Interviewer: The target is a bacterial GNAT family N-acetyltransferase: MINWEWRHFDELSGADLYAVMASRQDVFILEQTCLYPDLDGYDQGAHHLLGWHTVDGARVLAAYLRCIAPGVKFDDMSLGRVLTTKGARGGGSGRALVAEGIACAERQYPGQRIRIGAQQHLEPFYAGFGFATVSEPYDEDGIMHIDMLR

The starting design is a 74-residue minibinder: NNHHGRNSRAYRRARRMLKRARAALAGLLRKLAKILFGDEDDDDDEEYEAIRRGIRIVRRIVHFLKSLIRFLEQ

How does it sit?

Designer: Every structure and every conclusion about binding here comes from computation, not measurement. The binder uses two helices and their connecting loop. On the first helix, Arg22 pairs with the target's Asp139, Leu29 and Arg30 rest against target His121, and Phe37 lies on target Val82 and Gly94. In the loop, Asp39 bonds to the target's Gly91 and Arg95. The second helix makes largely polar contacts with target Glu31, Lys86, Asp139 and Asp141.

Interviewer: Take Arg30→Glu/Glu40→Leu. The binder's Arg30 leans on target His121, and its loop residue Glu40 grazes target Gly90 and Gly91.

Designer: Predicted affinity is lower, so the start remains the running best. Glu30 only brushes His121, and Leu40 only brushes Gly90. Losing arginine's long side chain against the histidine may matter, but either mutation could be responsible.

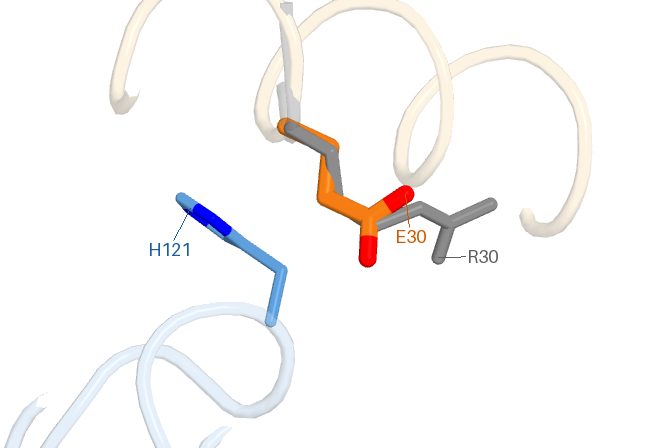
Arg30→Glu beside target His121, with the old side chain gray, the new one orange and target residues blue. Throughout, dashed lines are the polar contacts of just the one model drawn; the discussion ignores those that don't recur across predictions.

Interviewer: What about Leu29→Phe/Arg52→Tyr? Leu29 sits against target His121 and Ile143, while Arg52, on the second helix, hydrogen-bonds to the backbone of target Leu30 and Glu31.

Designer: Predicted affinity is far lower, and the binder can no longer be placed reliably. Rigid rings may fit poorly here, and tyrosine lacks arginine's array of hydrogen-bond donors, but without a dependable structure that is conjecture.

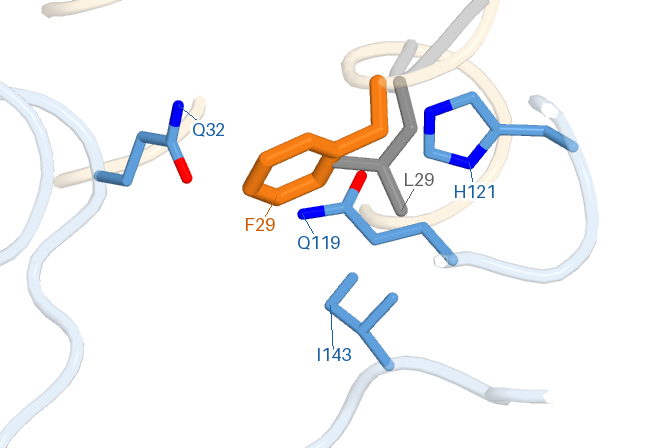
Leu29→Phe with target Gln32, Gln119, His121 and Ile143.

Interviewer: And Asp41→Glu, where the binder's loop skims target Arg89, Gly90 and Gly91?

Designer: Predicted affinity is essentially unchanged. Glu41 finds no lasting partner. Binder Arg59 settles against target Thr33 but loses its bond to Gln32's backbone. Position 41 seems peripheral, and the start stays.

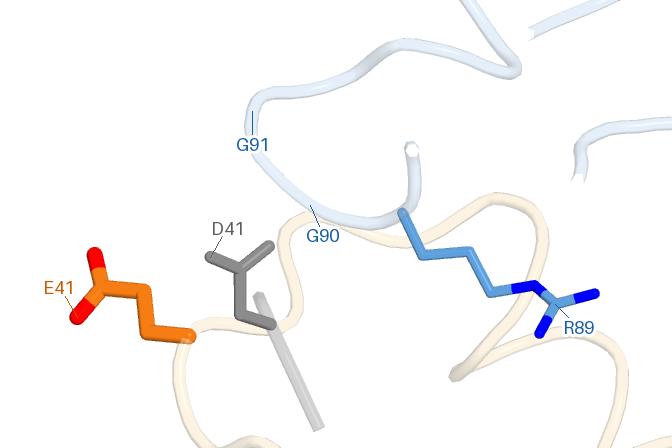
Asp41→Glu near target Arg89, Gly90 and Gly91.

Interviewer: Next is Ala26→Ile/Phe37→Tyr, on the first helix. Ala26 just reaches target His121, and Phe37 covers target Val82 and Gly94.

Designer: The pair gives lower predicted affinity and is dropped. Ile26 grazes target Gln120, while Tyr37 shifts onto Leu122. The added bulk may alter how the helix sits, though this round cannot separate the mutations.

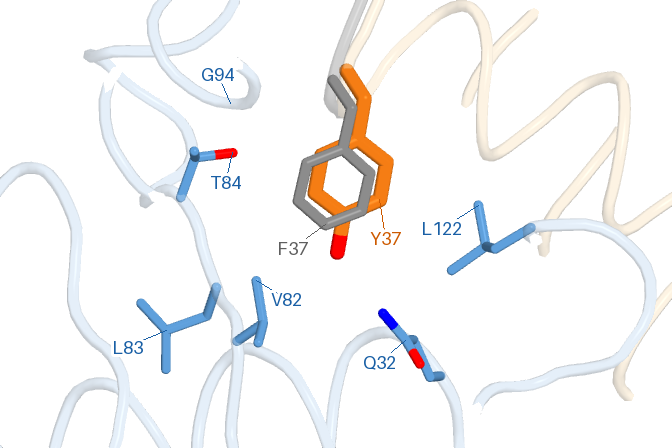
Phe37→Tyr among target Gln32, Val82, Leu83, Thr84, Gly94 and Leu122.

Interviewer: On the second helix, Asp45 forms a salt bridge with target Lys86. What does Asp45→Glu do?

Designer: It leaves predicted affinity about level. The bridge survives, probably because a flexible lysine can reach either acid. Aspartate stays.

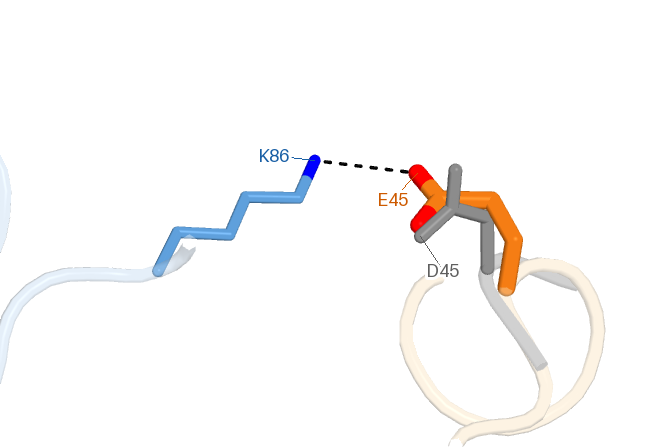
Asp45→Glu beside target Lys86.

Interviewer: How about Asp41→His, replacing the acid that skims target Arg89 through Gly91?

Designer: Predicted affinity hardly moves, so the start stands. His41 grazes only Arg89. Binder Gly38 gains a backbone bond to target Gly92 while Asp39 loses its own to Gly91, perhaps an even trade.

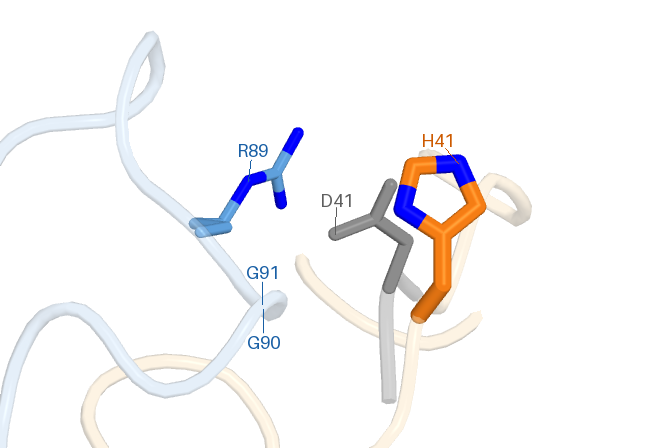
Asp41→His near target Arg89, Gly90 and Gly91.

Interviewer: Consider Leu36→Asp/Arg59→Leu. Leu36, on the first helix, rests on target Arg89 and makes a backbone hydrogen bond to Thr84. Arg59, on the second, bonds to target Gln32, Thr33 and Asp141 and lies against Ile143.

Designer: Predicted affinity is higher, and this becomes the running best. Asp36 forms a salt bridge with Arg89, and Leu59 nestles against Gly142 and Ile143. Elsewhere, binder Ile35 and His63 gain bonds to the backbone of target Gly90 and Asp141 respectively. Binder Tyr48 trades its bond to Glu31 for contact with Arg89, and Arg52 releases Leu30.

An acid complements Arg89, and leucine can cover a nonpolar surface without the cost of stripping water from a charge. Either could explain the gain.

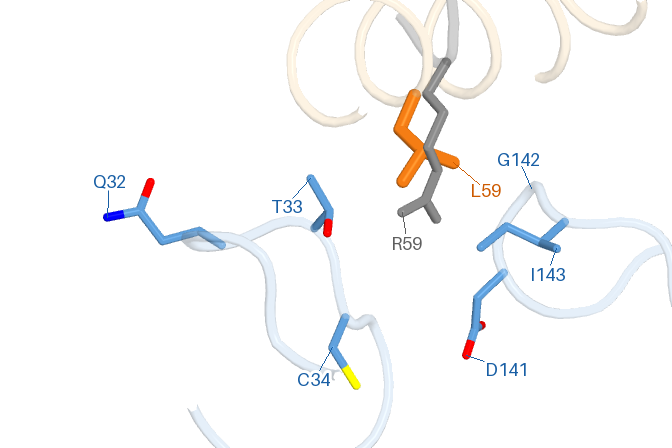
Arg59→Leu with target Gln32, Thr33, Cys34, Asp141, Gly142 and Ile143.

Interviewer: From that design, what does Leu29→Met/Leu59→Met give? Leu29 now contacts target His121, and Leu59 contacts Gly142 and Ile143.

Designer: Lower predicted affinity, so both leucines stay. The methionines keep those contacts and Met29 adds Ile143, but binder His63 loses its bond to Asp141's backbone. That loss, or the cost of ordering more flexible side chains, may outweigh the extra contact.

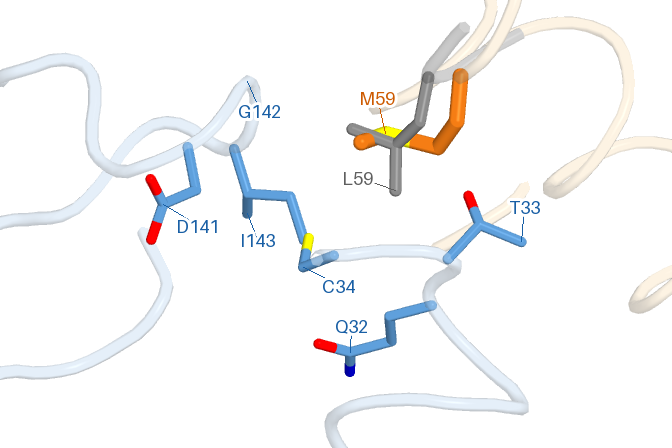
Leu59→Met with target Gln32, Thr33, Cys34, Asp141, Gly142 and Ile143.

Interviewer: And Phe37→Tyr alone? The ring now lies among target Val82, Gly94, Leu122 and Phe125.

Designer: Predicted affinity is comparable, and phenylalanine stays. Tyr37 keeps all but Val82, so this mostly nonpolar patch apparently accepts either ring. That casts suspicion on Ile26 in the earlier pair, although the background differs.

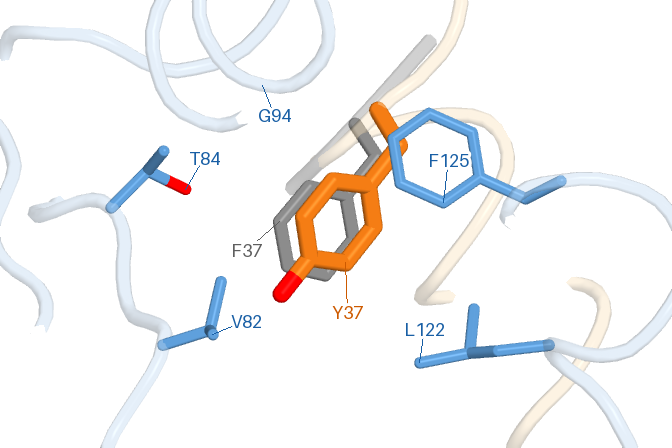
Phe37→Tyr among target Val82, Thr84, Gly94, Leu122 and Phe125.

Interviewer: What of Arg12→Lys, at a first-helix position with no persistent target contact?

Designer: There is no real change in predicted affinity or in the running best. Lys12 also stays clear of the target and preserves the charge.

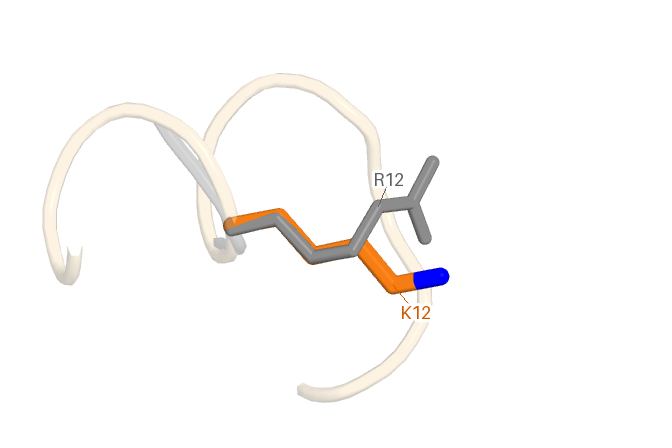
Arg12→Lys, with no target residue close enough to draw.

Interviewer: Now Arg30→Lys/Asp36→Asn. Arg30 only brushes target His121 in this design, and Asp36 pairs with target Arg89.

Designer: Predicted affinity holds steady, and neither is adopted. Lys30 lies against His121. Asn36 gives up the salt bridge for a backbone hydrogen bond to Thr84, which binder Phe37 also now touches, while Ile35 loses its bond to Gly90. The bridge looks dispensable, at least with these compensations.

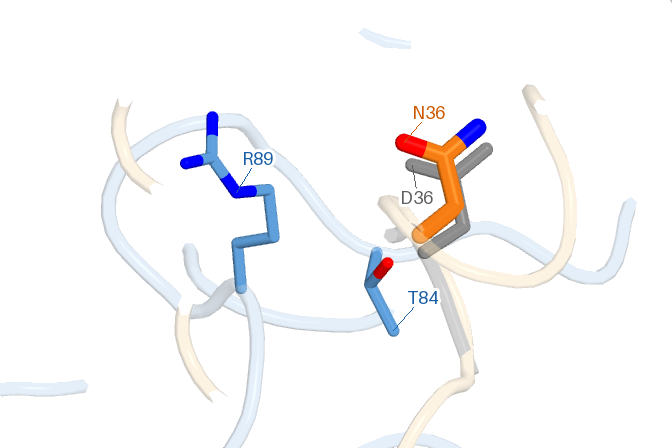
Asp36→Asn with target Thr84 and Arg89.

Interviewer: How does Asp45→Glu fare on this background, where the aspartate scarcely reaches target Lys86?

Designer: About the same in predicted affinity, so it is set aside. The longer acid lies against Lys86 and restores the salt bridge, and binder Arg30 settles onto His121. Exposed ion pairs compete with water, which may limit their value.

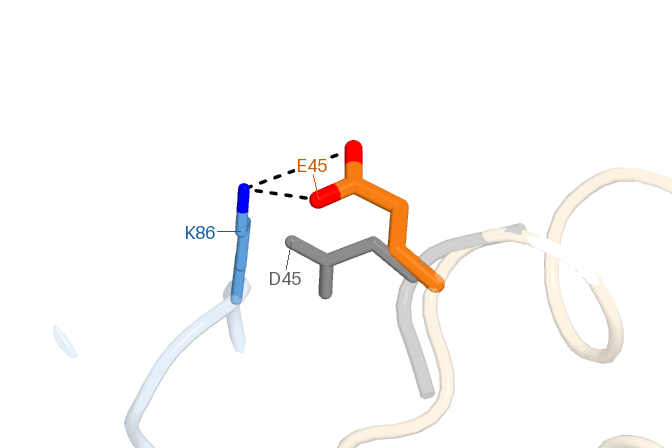
Asp45→Glu next to target Lys86.

Interviewer: And Ala26→Leu? That alanine now has no consistent target partner.

Designer: The running best stays, with predicted affinity little altered. Leu26 just grazes target His121. Binder Glu40 gains a backbone bond to Gly91, while Val62 leaves Gly142. Size alone therefore seems no obstacle at position 26.

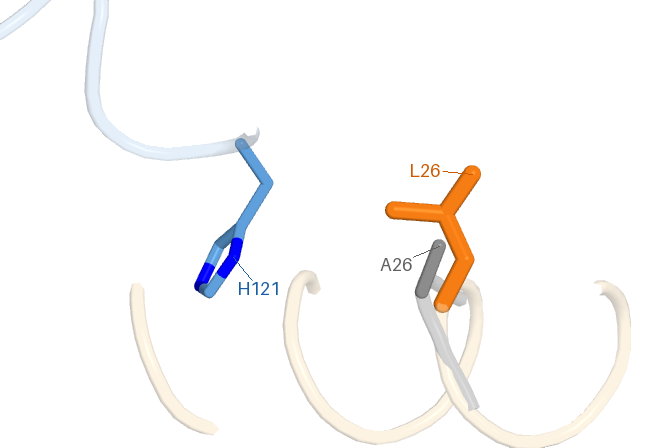
Ala26→Leu near target His121.

Interviewer: Take Ile35→Tyr/Gly38→Lys. Ile35, on the first helix, rests on target Arg89 and bonds backbone to backbone with Gly90. Gly38, in the loop, bonds likewise with Gly92.

Designer: Here predicted affinity is lower, and both are discarded. Tyr35 only skims Arg89 and Gly90, though Lys38 makes backbone bonds to Gly91 and Gly92. Losing isoleucine's fit may be the cost, or lysine may strain a turn suited to glycine.

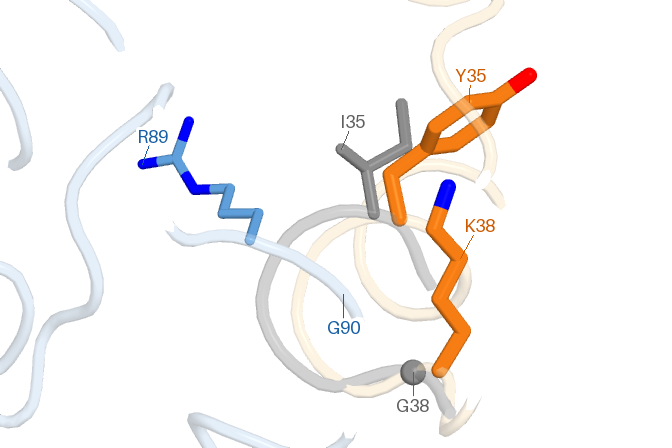
Gly38→Lys and Ile35→Tyr near target Arg89 and Gly90.

Interviewer: What happens with Asp42→Tyr, at a loop position lacking any regular target contact?

Designer: Predicted affinity is higher, making this the running best. Tyr42 itself merely grazes target Arg89. Elsewhere, binder Leu29 gains a backbone hydrogen bond to His121, Arg30 rests on that histidine, and Glu40 bonds backbone to backbone with Gly91. Similar contacts appear in rounds without a gain, so they do not fully explain this. Removing a charge from a very acidic loop may help it settle.

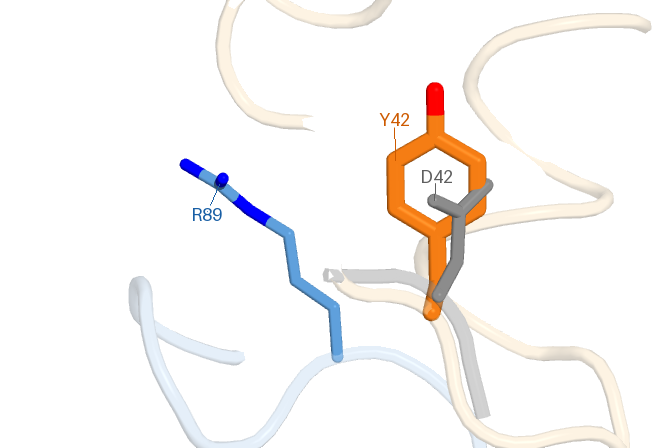
Asp42→Tyr near target Arg89.

Interviewer: And Asp45→Glu with that tyrosine in place? Asp45 now lies against target Lys86 and forms salt bridges with both it and Arg89.

Designer: Predicted affinity stays roughly where it is. Glu45 still touches Lys86 but pairs only with Arg89. Extra length appears to add nothing, and aspartate is retained.

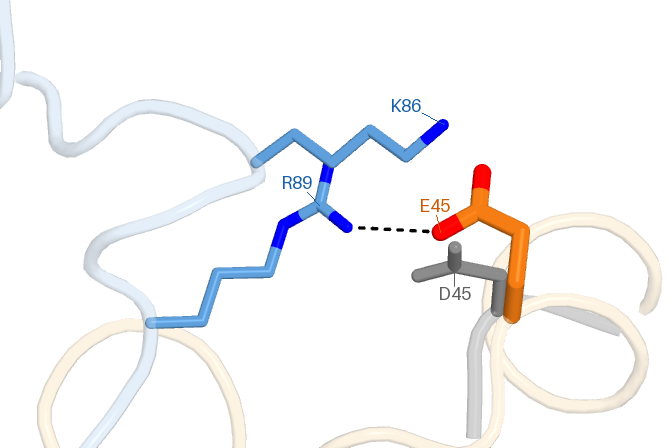
Asp45→Glu with target Lys86 and Arg89.

Interviewer: Which design is best overall?

Designer: The one carrying Leu36→Asp/Asp42→Tyr/Arg59→Leu. Its predicted affinity is far higher than the start's, and its interface is modelled with confidence.

Its sequence is: NNHHGRNSRAYRRARRMLKRARAALAGLLRKLAKIDFGDEDYDDDEEYEAIRRGIRIVLRIVHFLKSLIRFLEQ

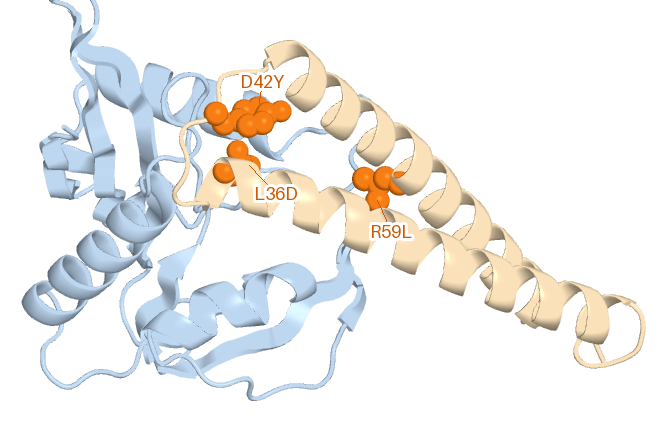
The whole final complex, with the target pale blue, the binder pale orange and side chains that differ from the start as orange spheres.

Interviewer: What does this target want from a binder?

Designer: The predictions favor an aromatic ring at binder position 37 against the target's Leu122 and Phe125, leucine at 29 and a long basic residue at 30 against His121, and leucine at 59 beside Gly142. They favor Ile35 through Glu40 following the target's glycine-rich stretch with backbone hydrogen bonds, and tyrosine at 42. Aspartate at 36 arrives with a gain, but its salt bridge does not persist in the final model.

Complementary charges surround this packing. Binder Arg22 and Lys66 meet target Asp139, Arg60 meets Glu31, Asp39 meets Arg95, and either acid at 45 meets the Lys86 and Arg89 patch. Binder Arg52 and His63 bond to target backbone.

The predictions argue most strongly against rings at 29 and 52 together. They also disfavor Glu30 with Leu40, Ile26 with Tyr37, methionines at 29 and 59, and Tyr35 with Lys38. Each warning applies to the pair, since no single mutation is shown to cause the loss.